# Fitting a nanobody to a CoA-binding domain-containing protein

How can a binder cover an exposed aromatic ring while satisfying the charges around it? This site on a CoA-binding domain-containing protein, made mostly of loops, sets a phenylalanine and several prolines among acidic and basic side chains.

Target: MRSAQQLLADANVIAVVGASREPYKPSHTVPLQMLRHGWRIIPVNPFVDEIFGVPTVPTLADLTEPVDLVTIFRPSRDAVEIVRQAAAIKAPAVWLQSGIASTEAKRIAEEAGMDYVQDRCMAVERAVAQLTKLP

Starting nanobody: EVQLVESGGGLVQPGGSLTLSCAASGFTFSGAILAWYRQAPGKKRELVAGVLKSGSTDYMDSVKGRFTISRDNAKNSVYLQMNSLRAEDTAVYYCAAIEYGGGPKKYWGQGTLVTVSS

Predicted starting complex, target first:
Amino acid sequence: MRSAQQLLADANVIAVVGASREPYKPSHTVPLQMLRHGWRIIPVNPFVDEIFGVPTVPTLADLTEPVDLVTIFRPSRDAVEIVRQAAAIKAPAVWLQSGIASTEAKRIAEEAGMDYVQDRCMAVERAVAQLTKLP
Amino acid sequence: EVQLVESGGGLVQPGGSLTLSCAASGFTFSGAILAWYRQAPGKKRELVAGVLKSGSTDYMDSVKGRFTISRDNAKNSVYLQMNSLRAEDTAVYYCAAIEYGGGPKKYWGQGTLVTVSS
Repeated sequence: MRSAQQLLADANVIAVVGASREPYKPSHTVPLQMLRHGWRIIPVNPFVDEIFGVPTVPTLADLTEPVDLVTIFRPSRDAVEIVRQAAAIKAPAVWLQSGIASTEAKRIAEEAGMDYVQDRCMAVERAVAQLTKLP
Repeated sequence: EVQLVESGGGLVQPGGSLTLSCAASGFTFSGAILAWYRQAPGKKRELVAGVLKSGSTDYMDSVKGRFTISRDNAKNSVYLQMNSLRAEDTAVYYCAAIEYGGGPKKYWGQGTLVTVSS
């Protein structure tokens, strides 16, 4: 099981489930920070076509490339289904953002062999570890 | 043939209420994501509210606490209850359905006009 900071250091392509166009929400500002530090960000949002200049996909099943990490900004009640979708696409890791936790989602992720992080802000972990994907 | 038919639009005073309805046919309603969008004159179409298959909802910030989206899978219908209406809510409102897992496939209704004016 990789740590949160090891996951970020290893990951290049991150799918963001529940990404938002609303510029002050963490579901916007956190992925934007990761994008600005050189990660490739794929926003997953069925309601909008584009977020921070990047085209969305409606669901994880609609991804056309493998991803290294699936991060989740949906409420905890949605986490189990999203982790099942992440397992179905063979994502190697899932990360539930701040305030999002589920014992059942953790169990499903671990049974599928996925690394699992919950209740942590990805932008904070990047900053603390001083990680970047920029040259 | 997929059909989404909106109704319930009209003229209403500021502070008033309307309920928009959207009747759907031609696809598996219970397996779809449903949403209301709006477009004011000279502006881009924007999400107002969405509801997932699970019942989880999402709202644009300016309508939170005033608008409620709901779905009735037995009636193949989605609703938008609009309370405390403001002049800025004036727009054509569109019902939309998004199918899961088949690539981006979005269906639109023809729209219903809501005018908030004295």

Binding is never measured here: every structure and effect is a computational prediction. Numbering runs sequentially along each chain, without an antibody scheme; CDR1 to CDR3 are the binder's variable loops.

## p.Ile33Val and p.Gly101His

Could these changes weaken the starting design's interaction with the target?

Result: Yes, they are predicted to weaken it. In CDR1, Ile33 rests against target Pro46 and Phe47, while Gly101 in CDR3 grazes target Thr59, Ala61 and Asp62. Valine shortens one side chain and histidine adds bulk, but the mutant has no reliable pose to show which matters.

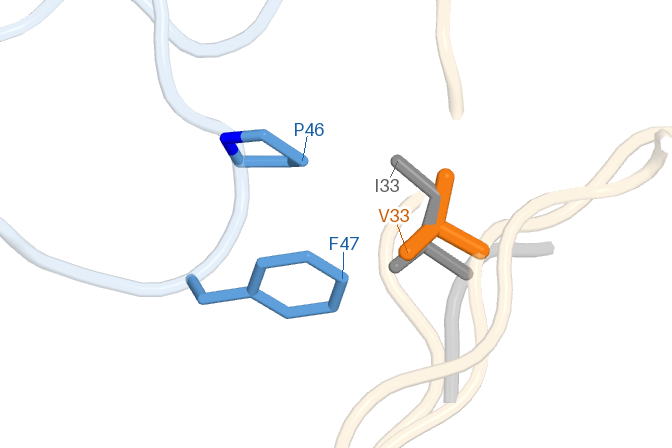
p.Ile33Val beside target Pro46 and Phe47, with the old side chain gray, the new orange and the target blue. Here and below, any dashes link polar atoms that lie close in one sampled model; the text goes by what most predictions agree on, which may be fewer bonds.

## p.Gly103Ile

With this change, would the complex be more or less stable?

Result: Less stable, by prediction. The backbone of Gly103 in CDR3 hydrogen-bonds to target Asp62. Branched isoleucine may restrict the loop shape behind that bond, though the mutant's placement is uncertain.

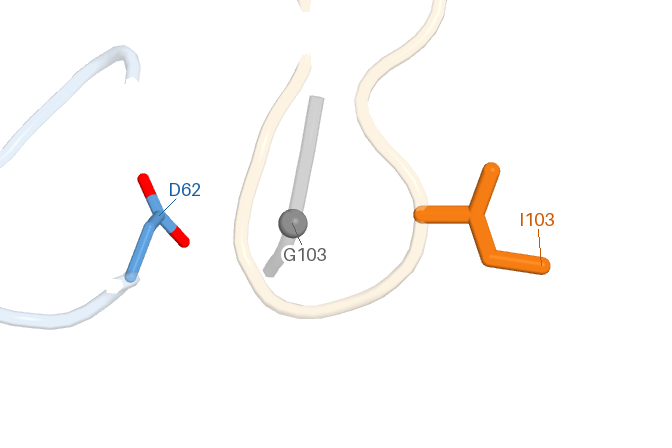
p.Gly103Ile beside target Asp62.

## p.Ile33Asp and p.Ser54Tyr

Does this pair give better affinity than the starting design has?

Result: Yes, far better predicted affinity, and both changes carry forward. Asp33 still touches target Phe47 but leaves Pro46. In CDR2, Tyr54 trades serine's hydrogen bond to target Asp78 for packing against Asp78 and Glu81. Binder Asp58 gains a salt bridge to target Arg74 and binder Ile98 reaches Phe47, although binder Gly103 loses its bond. The interface seems to resettle, and neither change alone can take the credit.

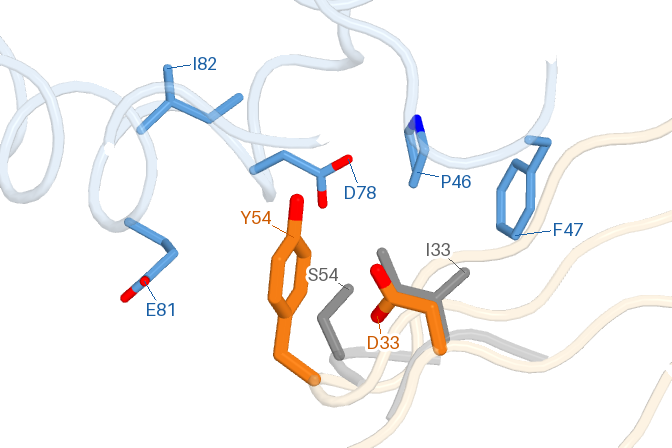
p.Ile33Asp and p.Ser54Tyr with target Pro46, Phe47, Asp78 and Glu81.

## p.Tyr59Arg and p.Ile98Trp

Could these changes weaken the best design so far?

Result: Yes, predicted binding is much weaker. Tyr59 in CDR2 brushes target Glu22 and Lys25, and Ile98 in CDR3 lies against target Phe47. Tryptophan may crowd that ring, but no dependable pose emerges, and arginine could also contribute.

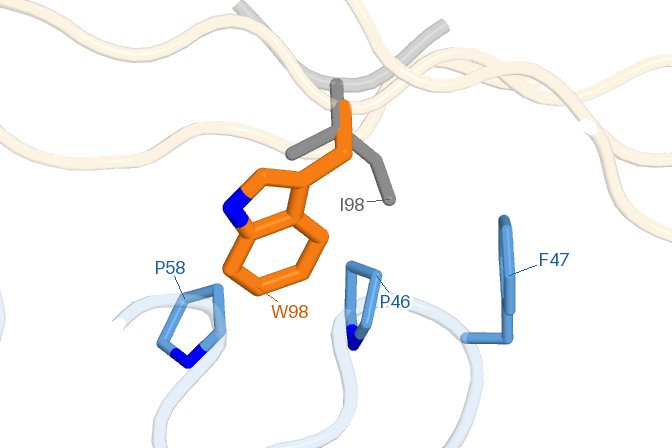
p.Ile98Trp near target Pro46, Phe47 and Pro58.

## p.Gly50Leu and p.Tyr59Gln

Would these CDR2 changes make the complex more or less stable?

Result: Far less stable in the model. Leu50 presses on target Phe47, which glycine hardly reaches, and Gln59 makes a backbone hydrogen bond to target Lys25. Meanwhile, binder Asp58 loses its bridge to target Arg74. The contacts do not readily explain so large a drop.

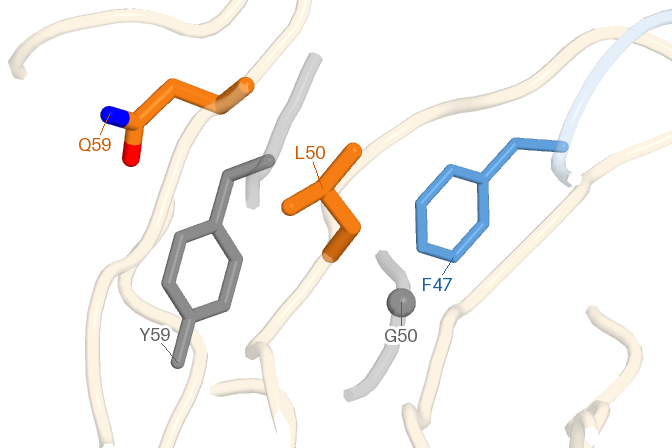
p.Tyr59Gln and p.Gly50Leu with target Phe47.

## p.Ser56Tyr and p.Ile98Thr

Does this mutant have better affinity than the best design so far?

Result: No, far poorer predicted affinity. Ser56 in CDR2 hydrogen-bonds to target Asp78, where tyrosine may not fit, and threonine offers target Phe47 less nonpolar surface than Ile98 does. Both explanations are tentative, since the mutant cannot be placed reliably.

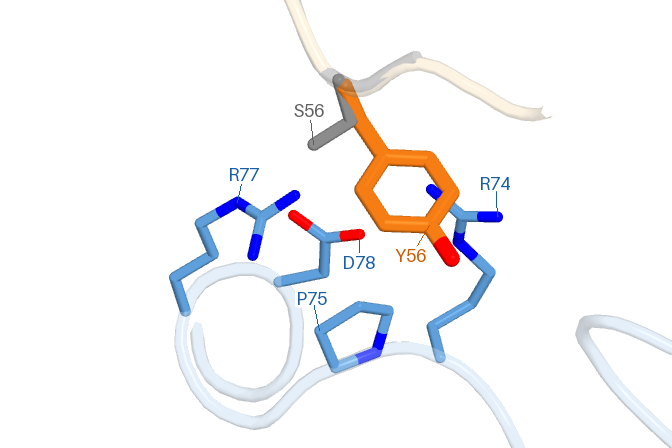
p.Ser56Tyr overlaid on the earlier pose, near target Arg74, Pro75, Arg77 and Asp78.

## p.Gly102Tyr

Could this CDR3 change weaken the interaction?

Result: Yes, it is expected to weaken it greatly. Neither residue holds a lasting target contact, so contacts give no explanation. The loop may need glycine's backbone freedom.

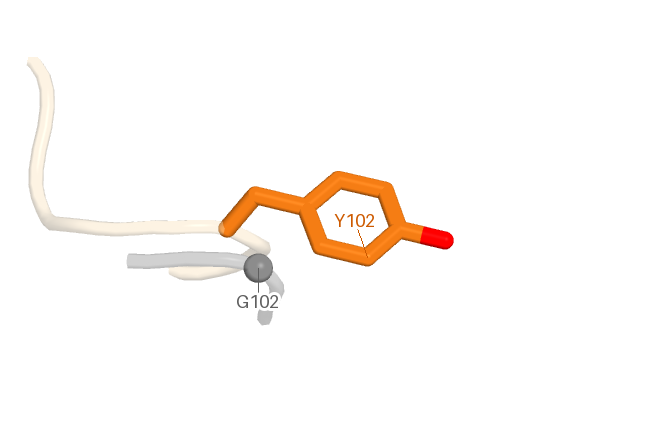
p.Gly102Tyr, with no target residue close enough to draw.

## p.Ser56Glu and p.Thr57Glu

If both entered CDR2, would the complex be more or less stable?

Result: Far less stable, as computed, with no trustworthy pose. Ser56 bonds to target Asp78, and Thr57 skims target Arg74. Two added carboxylates may be repelled by Asp78 despite the nearby arginine.

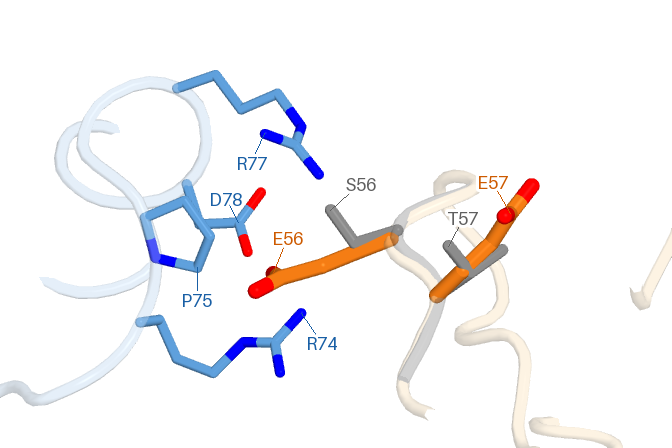
p.Ser56Glu and p.Thr57Glu overlaid on the earlier pose, near target Arg74, Arg77 and Asp78.

## p.Leu52Phe and p.Glu99Asp

Does this pair improve affinity over the best design so far?

Result: Yes, predicted affinity improves, and both changes are kept. In CDR2, Leu52 meets only target Phe47, whereas Phe52 spans Pro46, Phe47 and Arg74. Binder Ser56 also gains a hydrogen bond to Arg74. An aromatic face plausibly suits these rings and the flat guanidinium group. CDR3 position 99 has no persistent contact either way, though an indirect contribution remains possible.

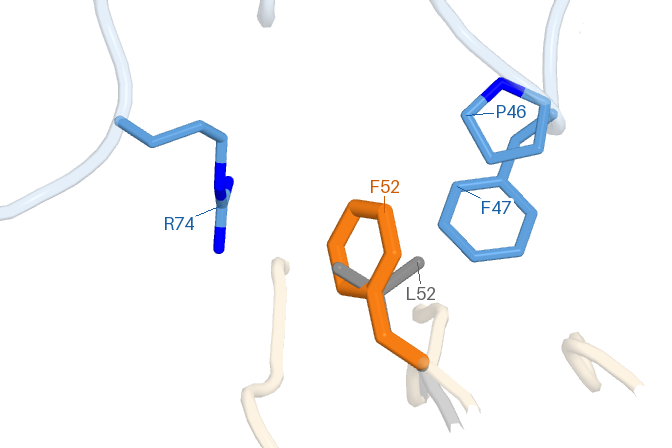
p.Leu52Phe with target Pro46, Phe47 and Arg74.

## p.Asp58Tyr and p.Pro104Met

Could these changes loosen the complex?

Result: Yes, the model predicts much weaker binding. In CDR2, Tyr58 exchanges aspartate's salt bridge with target Arg74 for a hydrogen bond to Ser20 and contact with Phe47. In CDR3, Met104 keeps proline's contact with target Pro58 but loses Asp62. Binder Lys106 also loses its bridge to target Asp49. The new contacts apparently fail to compensate.

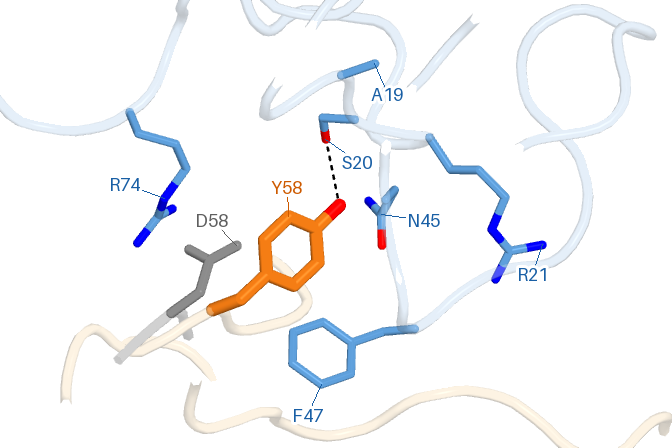
p.Asp58Tyr near target Ser20, Phe47 and Arg74.

## p.Tyr54Arg and p.Ile98Phe

Would this mutant form a more or less stable complex?

Result: A less stable one, by prediction. Arg54 only grazes target Arg77, Asp78 and Glu81, giving up tyrosine's packing without forming a salt bridge. Phe98 reaches target Pro46 as well as Phe47, but binder Thr57 and Asp58 lose their bonds to target Arg74. Either change could be responsible.

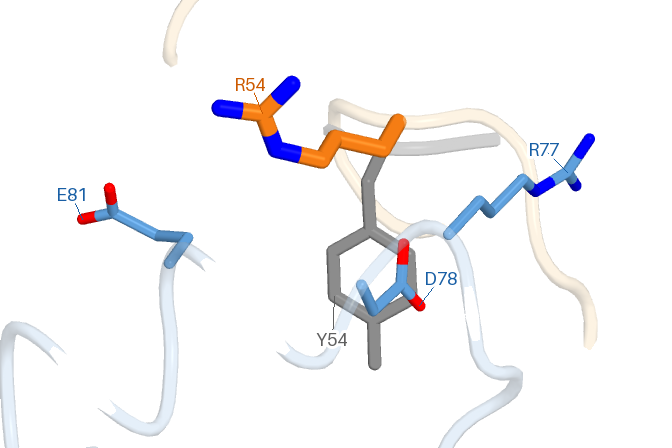
p.Tyr54Arg near target Arg77, Asp78 and Glu81, with the old binder overlaid on the new pose.

## p.Asp33Glu and p.Ala35Leu

Do these CDR1 changes give better affinity?

Result: No, computed affinity is far poorer. Asp33 now touches target Pro46 and Phe47, and Ala35 also sits against Phe47. Enlarging both may leave the ring too little room, although no convincing pose confirms this.

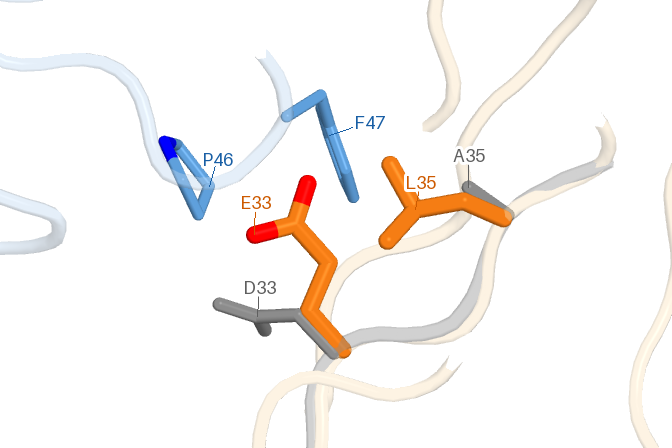
p.Asp33Glu and p.Ala35Leu overlaid on the earlier pose, beside target Pro46 and Phe47.

## p.Tyr54Glu and p.Thr57Ser

Could this pair weaken the interaction?

Result: Unlikely; predicted binding stays similar, and the changes are not kept. Glu54 retains tyrosine's packing partners and adds a salt bridge to target Arg74 and a hydrogen bond to Gln85, but brings negative charge near Asp78. Ser57 loses threonine's backbone bond to target Arg74. Gains and losses may cancel.

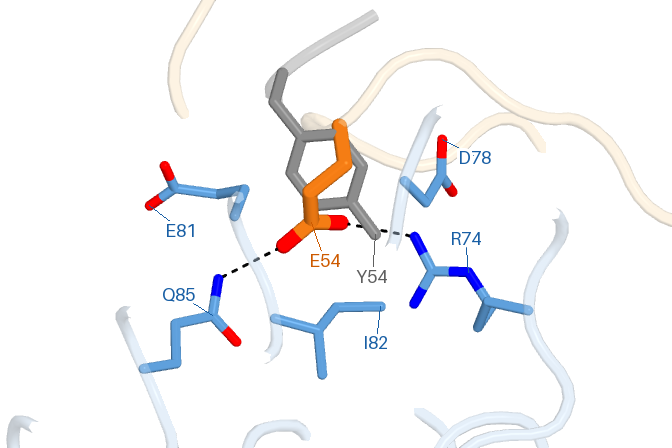
p.Tyr54Glu among target Arg74, Asp78, Glu81 and Gln85.

## p.Ser56Tyr and p.Tyr100Trp

With these changes, would stability rise or fall?

Result: Modelled stability falls sharply, leaving the pose unresolved. Ser56 hydrogen-bonds to target Arg74 and Asp78, while Tyr100 in CDR3 lies against target Pro58 and Thr59. Larger rings may disrupt either fit.

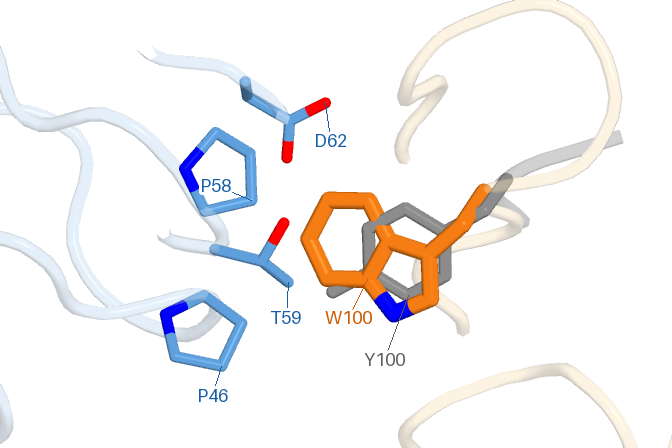
p.Tyr100Trp overlaid on the earlier pose, near target Pro46, Pro58, Thr59 and Asp62.

## p.Tyr54Ser

Does restoring serine give better affinity than the best design so far has?

Result: Yes, better predicted affinity, and the change stays. Ser54 replaces packing against target Asp78 and Glu81 with a hydrogen bond to Asp78, suggesting that a short hydroxyl donor suits this carboxylate. Binder Ser56 switches from target Arg74 to Arg77, and binder Asp58 from target Arg74 to Lys25. The earlier paired gain may therefore owe more to p.Ile33Asp than to tyrosine.

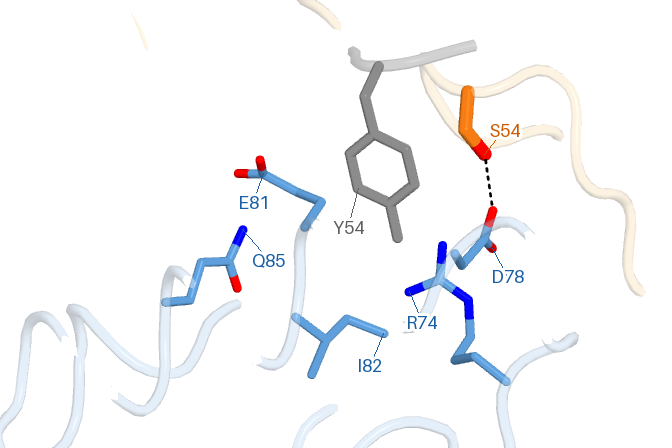
p.Tyr54Ser near target Arg74, Asp78 and Glu81.

## p.Val51Trp and p.Phe52Asp

Could these CDR2 changes weaken binding?

Result: Yes, severely, according to the prediction, which yields no secure pose. Aspartate removes the ring that covers target Pro46, Phe47 and Arg74. Val51 scarcely meets target Phe47, but tryptophan there might distort the loop.

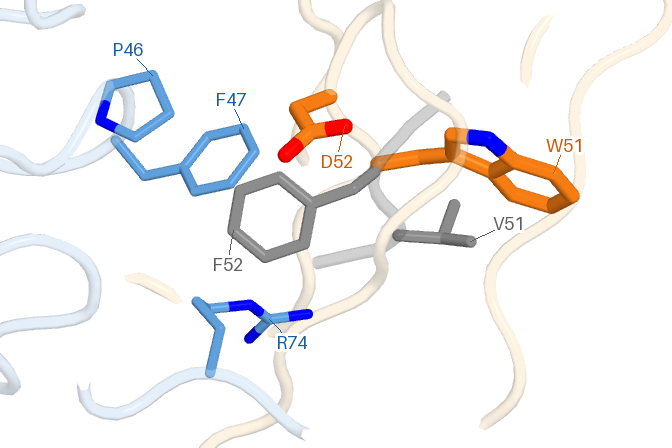
p.Phe52Asp and p.Val51Trp with target Pro46, Phe47 and Arg74.

## p.Ile98Leu and p.Lys106Leu

If both entered CDR3, would the complex be more or less stable?

Result: Far less stable in the model. Ile98 contacts target Phe47, while Lys106 now only brushes target Pro46, Phe47 and Asp49. Altered branching or lost positive charge could matter, but the mutant's position is too uncertain to tell.

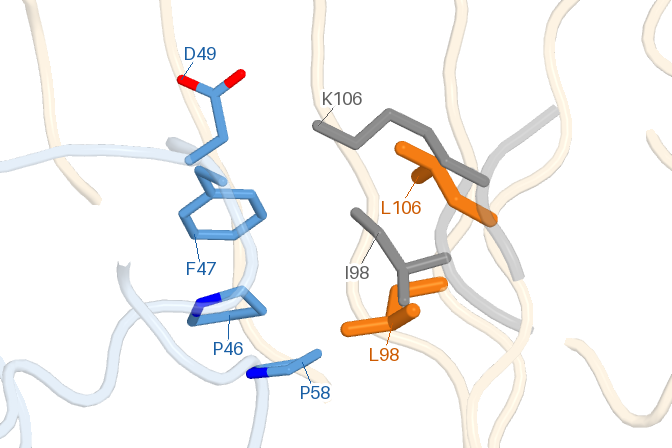
p.Ile98Leu and p.Lys106Leu near target Pro46, Phe47, Asp49 and Pro58.

## What this target wants

The best design overall carries p.Ile33Asp, p.Leu52Phe and p.Glu99Asp. Its interface is confidently modelled, and its predicted binding is far better than at the start.

Final nanobody: EVQLVESGGGLVQPGGSLTLSCAASGFTFSGADLAWYRQAPGKKRELVAGVFKSGSTDYMDSVKGRFTISRDNAKNSVYLQMNSLRAEDTAVYYCAAIDYGGGPKKYWGQGTLVTVSS

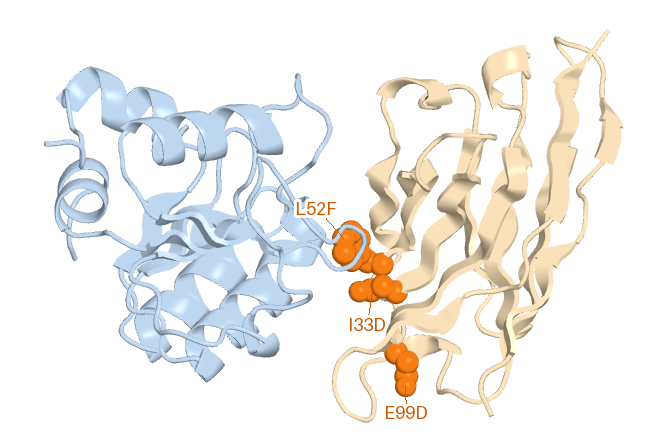
The final complex, with the target pale blue, the binder pale orange and side chains that differ from the start as orange spheres.

The predictions favor surrounding target Phe47 with an aromatic ring at binder position 52, compact Asp33 and Ala35, and aliphatic Leu47 and Ile98, while framework Tyr37 bonds to its backbone. They favor serines at binder positions 54 and 56 for target Asp78, and an acid at 58 to pair with target Lys25 or Arg74. Binder Tyr100 and Pro104 cover target Pro58, Thr59 and Asp62.

They disfavor enlarging binder Ala35, Gly50 or Ser56 and replacing Ile98, though these lessons come only from paired changes. Single changes argue directly against bulky replacements for binder Gly102 and Gly103.